# Mutating a minibinder against a Runella LytTR-type domain

The target was an HTH LytTR-type domain-containing protein from Runella, possibly a single domain of it: MRFLQFDKDKLADVFLFEAERNYTMVYYHNGHRDVYSFPLKRFHEFLLNEPSFVRIHKSYLVNRRYIKAIARDHIQLHNGQFLPVARRREV

The starting binder had 88 residues: EEEDSEKSASFEIELSSGEEFTVKIEIERNPETNELELIVTFEDKDKNSKIEKKVIKFLKEALKIIKGINIKEGFEKVKKLLKRYFKQ

The two are predicted to dock like this:
């Protein structure tokens, strides 16, 4: 486990991991946010065995449970936000 | 690595500005790289995007300050920087 500070019990509350250059922003449905001083790749590797999470873009790792709609080149989250899906990725 | 486990080498700093926001900082040593890493937890109680921008700026400066120093010194420097950014 590379993320000793990250509590896996909180994964259900996370709707999005977003890359901010070399940092990772973690978005919780209750409005809390974390910024980790390491890249999104570490979260992607940490969550390989978590089927709820999908890497839809170099910048976005999304919790499937919070997806409202899926289109070919984007998704819509339940909060109304739209996120792009990279051509090499599927949801 | 044995150093990947939950280590007591982390420190927490928490500041609140009444009803507007809270900011919490955790500092931990990555056992694989032996470098200090930061976690900034914040809540945008009034959906104030200025808090997010301030947090990002703080994080960038803090990472520069703590590069290559021990965790106790890192904690003290980050604590001073946090107070400057958030005036607590």
């Amino acid at each position: 486990m590379r993320f000793l500070q990250f509590d896996k019990d909180k994964l259900a509350d996370v709707f999005l991991f977003e890359a901010e250059r070399n940092y990772t922003m973690v978005y919780y449905h209750n409005g809390h946010r974390d910024v980790y001083s390491f890249p999104l790749k570490r979260f992607h590797e940490f969550l390989l065995n978590e089927p709820s999470f999908v890497r839809i873009h170099k910048s976005y790792l999304v919790n499937r449970r919070y997806i409202k709609a899926i289109a070919r080149d984007h998704i819509q989250l339940h909060n109304g936000q739209f996120l792009p899906v990279a051509r090499r990725r599927e949801v | 690595e044995e150093e990947d486990s939950e280590k007591s080498a982390s420190f927490e700093i928490e500041l609140s500005s009444g009803e507007e926001f809270t900011v919490k900082i955790e500092i931990e040593r990555n056992p694989e790289t032996n470098e200090l890493e930061l976690i900034v937890t914040f809540e945008d109680k009034d959906k104030n995007s200025k808090i997010e921008k301030k947090v990002i700026k703080f994080l960038k400066e803090a990472l520069k300050i703590i590069k290559g120093i021990n965790i106790k010194e890192g904690f003290e420097k980050v604590k001073k920087l946090l107070k400057r950014y958030f005036k607590q």

The site centred on an exposed strand edge of the target. The binder's third strand ran antiparallel to it, with binder L38, V40 and F42 making backbone hydrogen bonds to target S37, V35 and R33. The binder's first helix lay alongside, over target Y23 and M25, and acidic binder residues reached target R2, R33 and R42.

Every structure here, and every gain, loss or neutral effect, was computed rather than measured. Each mutant was made from the baseline, meaning the best design up to that point, and compared with it. Mutations were carried forward only when the mutant became the new baseline.

## The third strand and its surroundings

The first mutation, D44E, lengthened a binder loop residue that formed a salt bridge with target R33. Predicted binding was essentially unchanged, and the aspartate stayed. The glutamate made the same salt bridge, so this loop apparently had room for either length of acid.

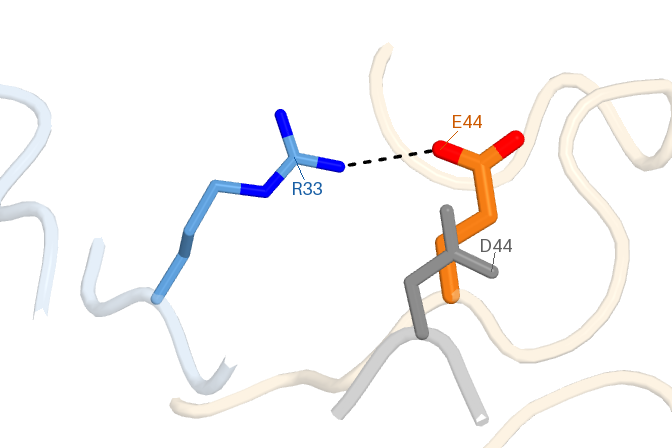
D44E beside target R33, with the old side chain in gray, the new one in orange and the target in blue. Dashes in these pictures mark polar contacts in a single prediction; a bond that most other predictions lack is treated as absent in the text.

E37W replaced a glutamate on the binder's third strand that lay against target F38 and paired with target R42. The modelled interaction got weaker. The tryptophan contacted target F3, L4 and F38, while binder E35 took over the pairing with R42 and binder D44 lost its bridge to R33. The added aromatic contact probably did not make up for removing a well-placed charge.

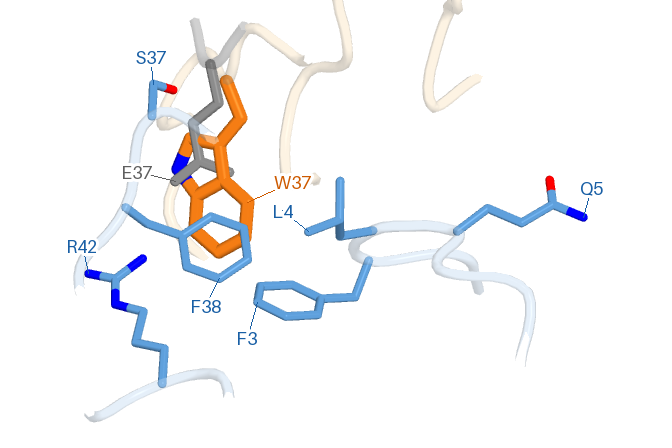
E37W with target F3, L4, F38 and R42.

I39K and E43N came together on the same strand, where the isoleucine had rested on target D34 and Y36 and the glutamate on target H32. This mutant was predicted to bind better and became the baseline. K39 kept both contacts, reached target F3, and added a salt bridge to D34 and a hydrogen bond to Y36. N43 only grazed target G31 and H32, and binder E26 now touched F3. Lysine seems well suited here, with an aliphatic stem for the rings and an amine for the polar groups, but neither mutation was tested alone.

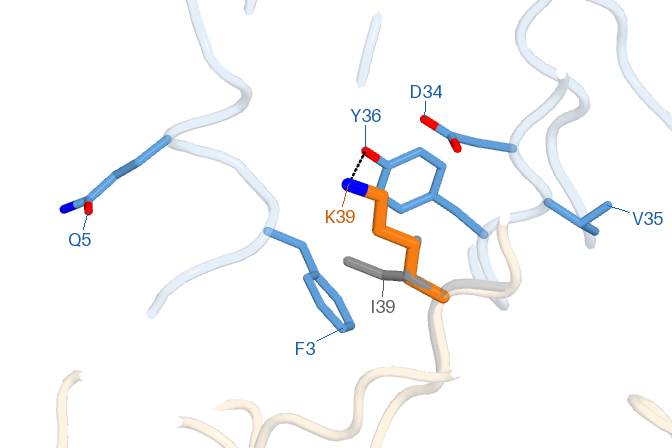
I39K with target F3, D34 and Y36.

On the binder's second strand, E28R reversed the charge of a residue that contacted target M1, R2 and F3 and hydrogen-bonded to the backbone of the last two. It came out behind in the prediction. The arginine touched only target Q5, and binder E26, E37 and K39 all lost F3. A carboxylate can accept hydrogen bonds from backbone amides and arginine cannot, so the glutamate had probably been holding the target's N-terminus in place.

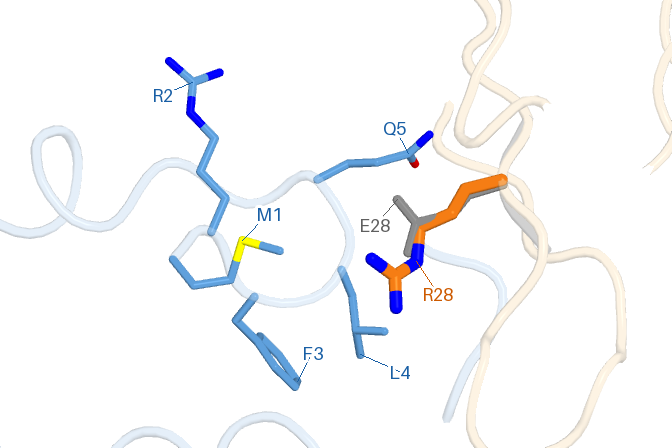
E28R with target residues M1 through Q5.

## Along target V35 and M25

V40A shortened a binder residue whose contact with target V35 was a hydrogen bond between backbones. The mutation was predicted to impair binding. That bond survived, although binder F42 came away from target M25. Alanine favors strands less than valine does and fills less space, so it may have given the paired strand poorer support.

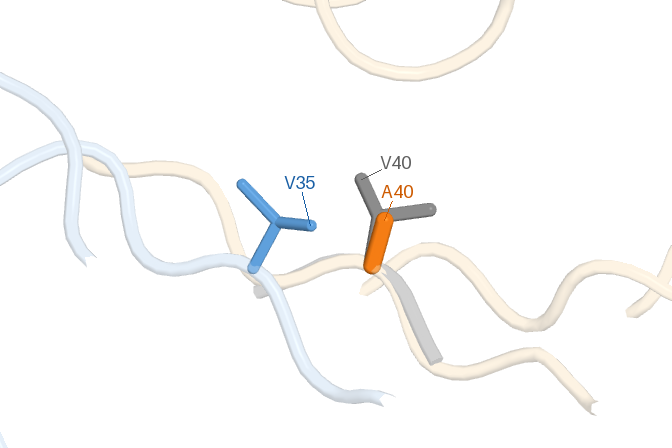
V40A opposite target V35.

In the binder's helix, E52Y replaced a glutamate that leaned on target M25 and formed a salt bridge with target R33. The mutant scored about level with the baseline and was set aside. The tyrosine kept the M25 contact without the salt bridge, which suggested that this charge pair was dispensable.

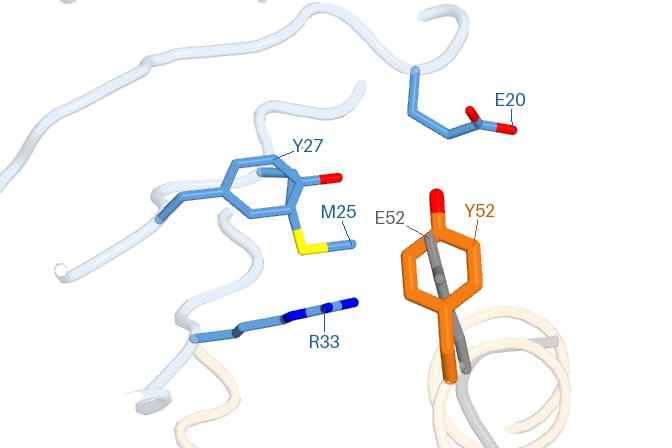
E52Y with target E20, M25, Y27 and R33.

V40Y put a large ring in place of the binder valine paired with the backbone of target V35. The modelled interaction got much weaker. The tyrosine kept the hydrogen bond and touched V35 itself, but binder F42 lost both M25 and V35, and binder E52 lost M25. The ring probably crowded its neighbors off the target. With both a smaller and a larger residue behind in the prediction, valine looked like a good fit for the space.

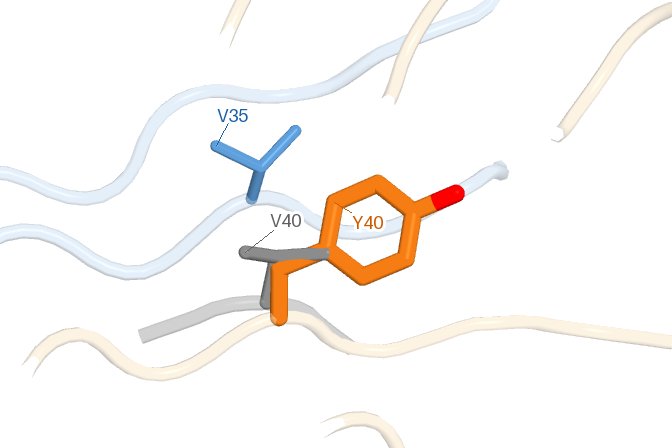
V40Y opposite target V35.

## The target's N-terminus and tyrosines

The next mutant combined E6D and K39D. Binder E6, on the first strand, had no steady contact with the target at this stage, while K39 engaged target F3, D34 and Y36. The pair was predicted to bind far worse, and the binder could no longer be placed reliably on the target. An aspartate at 39 would face target D34 with a like charge, which is a plausible cause, although E6D may also have contributed.

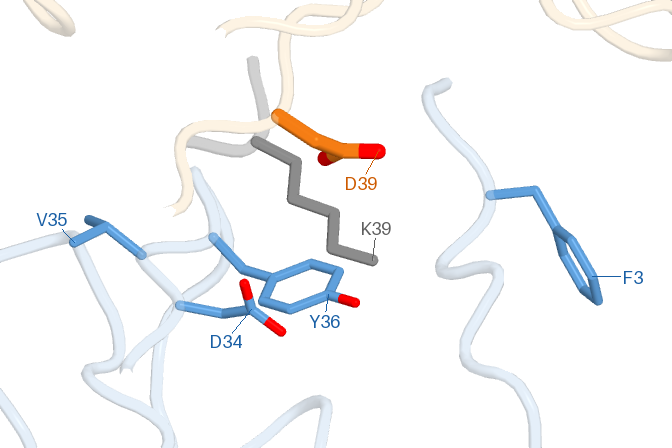
K39D with target F3, D34 and Y36.

L59D put an acid in the binder's helix where leucine had rested on target Y23. It scored far below the baseline. No trustworthy binding arrangement emerged, so there were no new contacts to interpret. Burying a carboxylate against an aromatic ring is costly, and aspartate is also a poor helix former, so either effect could have been responsible.

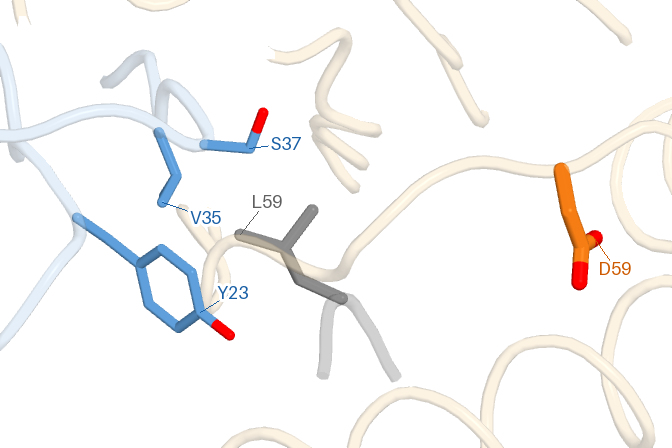
L59D laid onto the earlier design's pose, with target Y23, V35 and S37.

E28Q and K60F were then made together. Binder E28 had gripped the target's first three residues, and binder K60 had lain on target Y23, near the like charge of target R21. The combination was predicted to impair binding. Q28 touched F3 and hydrogen-bonded to the backbone of M1, but the bonds to R2 and F3 were gone. F60 stayed on Y23 and added a hydrogen bond to it through the backbone, with small contact changes around target M25 and R33. Losing the carboxylate at 28 would fit the E28R result, but the effect of K60F could not be separated.

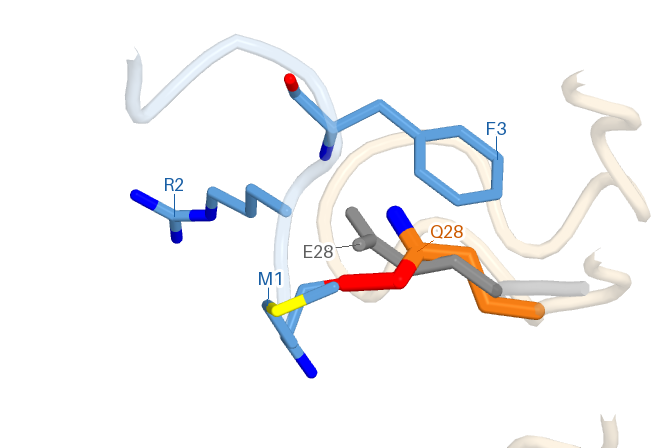
E28Q with target M1, R2 and F3.

Another double mutant, E28L with K39R, changed both the binder glutamate on target M1, R2 and F3 and the lysine on target F3, D34 and Y36. It came out far behind in the prediction. L28 touched only target Q5. R39 kept its contact and hydrogen bond with Y36 and bonded to the backbone of Q5, but it left D34 and F3. Binder E26 and E37 also lost F3, which now met binder P31. The target's N-terminus seemed to have shifted, much as with E28R, though either mutation could have contributed to the loss.

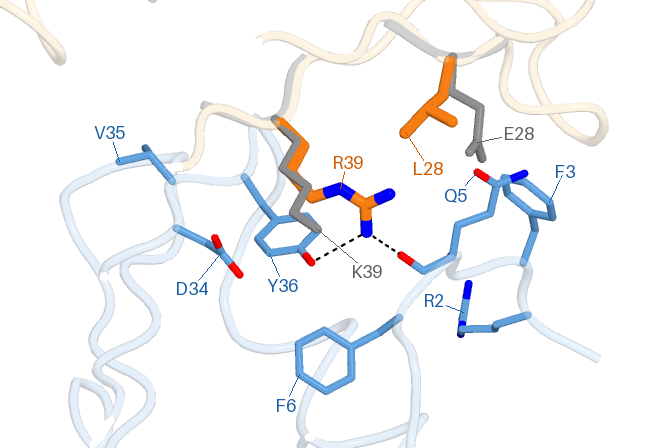
K39R and E28L with target R2, F3, Q5, D34 and Y36.

## The surface around target S37 and V35

L38T altered the binder residue whose backbone hydrogen-bonded to target S37. Predicted binding was far worse. Threonine preserved those bonds, but binder E28 lost its hydrogen bond to target F3, and binder F42 lost target M25 and V35. The local contacts did not explain so large an effect. Perhaps the leucine side chain supported the binder's own packing in a way that a smaller, polar one could not.

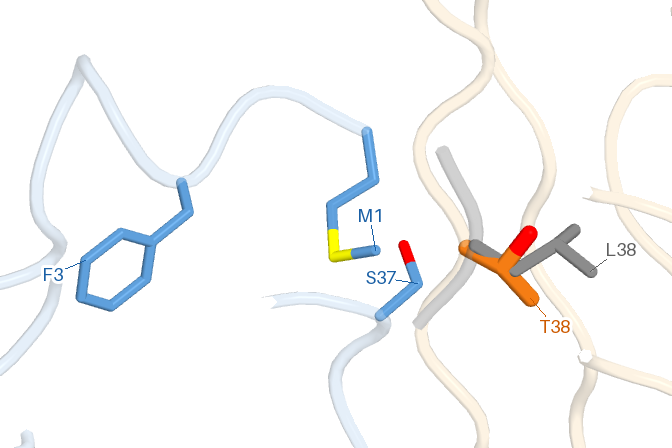
L38T with target M1, F3 and S37.

L59F returned to the binder helix position that rested on target Y23. The modelled interaction got stronger, and this mutant became the baseline. The phenylalanine spanned target Y23, V35, Y36 and S37, probably filling a shallow hydrophobic patch that leucine only partly covered and aspartate did not suit. Binder F42 lost M25 and V35 here too, so those losses alone were unlikely to explain the earlier setbacks.

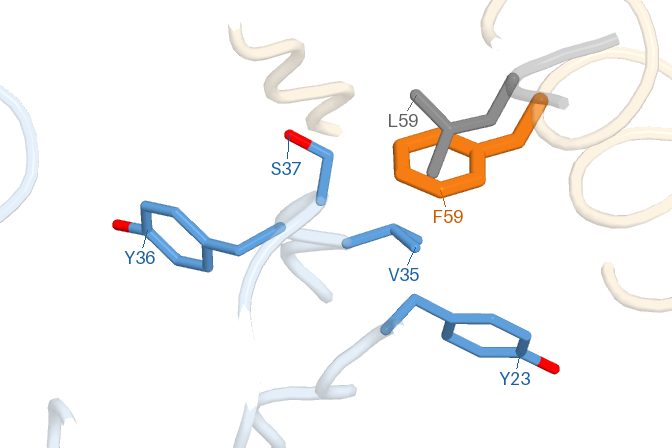
L59F with target Y23, V35, Y36 and S37.

F42W enlarged a binder residue that by now touched only target R33, with which it also shared a backbone hydrogen bond. The mutation was predicted to improve binding and was carried into the baseline. The tryptophan kept that bond and covered target M25, R33, D34 and V35. Binder V40 gained contact with V35, while binder I56 left target Y23. The broader indole ring likely reached nonpolar surface that phenylalanine had not held consistently.

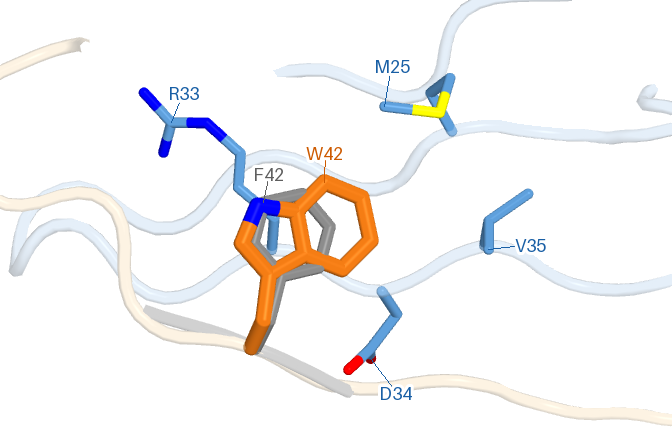
F42W with target M25, R33, D34 and V35.

## Facing target R42 and R2

E37K reversed the charge of the binder glutamate that now touched target F3 and still paired with target R42. The mutant scored below the baseline. The lysine lay against target F3, Y36 and F38, and binder E35 again picked up R42. Further away, binder E6 lost a salt bridge to target R2, and binder E26 lost F3. A positive charge probably sat poorly near the arginine, with consequences for the neighboring N-terminus.

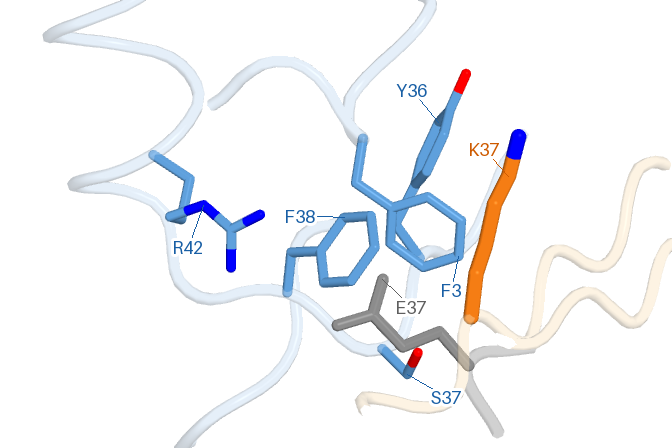
E37K with target F3, Y36, F38 and R42.

E37Q swapped the same glutamate, on target F3 and R42, for an amide of similar shape. It was predicted to bind worse. The glutamine kept F3 and hydrogen-bonded to target S37, while R42 paired with binder E32. Binder E6, E26 and E28 each lost a contact with the target's N-terminus. Since aromatic, basic and neutral polar replacements all fell behind, the negative charge at 37 was probably what mattered, and nearby glutamates appeared unable to substitute fully.

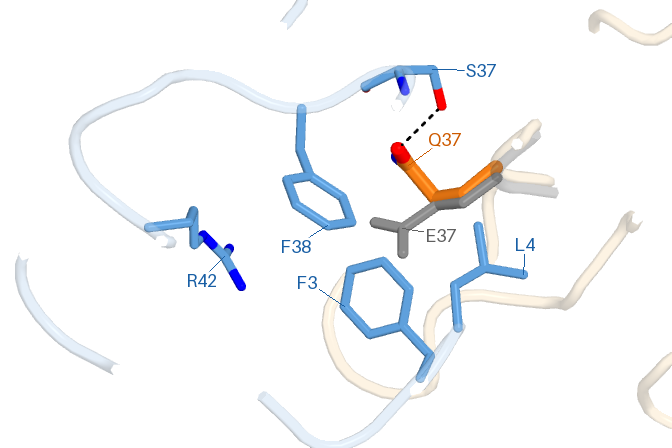
E37Q with target F3, S37, F38 and R42.

E6D on its own shortened the binder glutamate that, in this baseline, lay against target R2 and formed a salt bridge with it. The modelled interaction got weaker. The aspartate scarcely reached R2, so one methylene apparently made the difference, unlike at position 44.

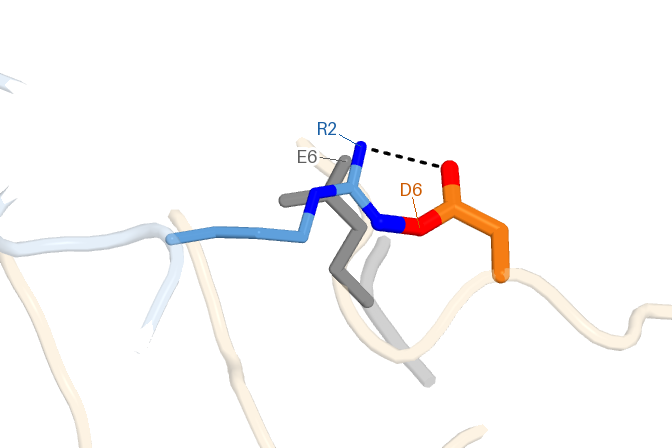
E6D beside target R2, with the old binder laid onto the new pose.

## The complex as a whole

The best design carried I39K, E43N, L59F and F42W: EEEDSEKSASFEIELSSGEEFTVKIEIERNPETNELELKVTWNDKDKNSKIEKKVIKFFKEALKIIKGINIKEGFEKVKKLLKRYFKQ

It was predicted to bind far better than the starting design, with a confidently modelled interface. Binder K39 still contacted target F3, D34 and Y36 and hydrogen-bonded to Y36, but it no longer showed the D34 salt bridge and sat near the like charge of target K10.

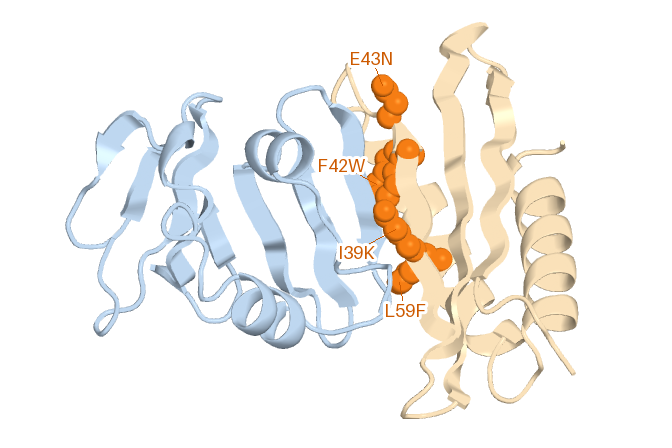
The final complex, with the target in pale blue, the binder in pale orange and the side chains that differ from the start as orange spheres.

For this target, the predictions favored a binder strand paired with target R33, V35 and S37, with large aromatics covering the adjacent surface. Tryptophan at binder position 42 lay over target M25 and V35, and phenylalanine at 59 spanned target Y23 and V35 through S37. Along the strand, they preferred leucine at 38 and valine at 40. Lysine at 39 suited target F3, D34 and Y36, although it was only assessed alongside other mutations.

Around that core, the predictions favored glutamates at binder position 37 for target R42, at 28 for the target's N-terminal backbone, and at 6 for target R2. Positions 44 and 52 tolerated the one substitution tried at each. The changes to avoid, on these predictions, were removing or shortening those three glutamates, shrinking 38, moving 40 to a much smaller or larger residue, and placing an acid at 59 or, probably, at 39.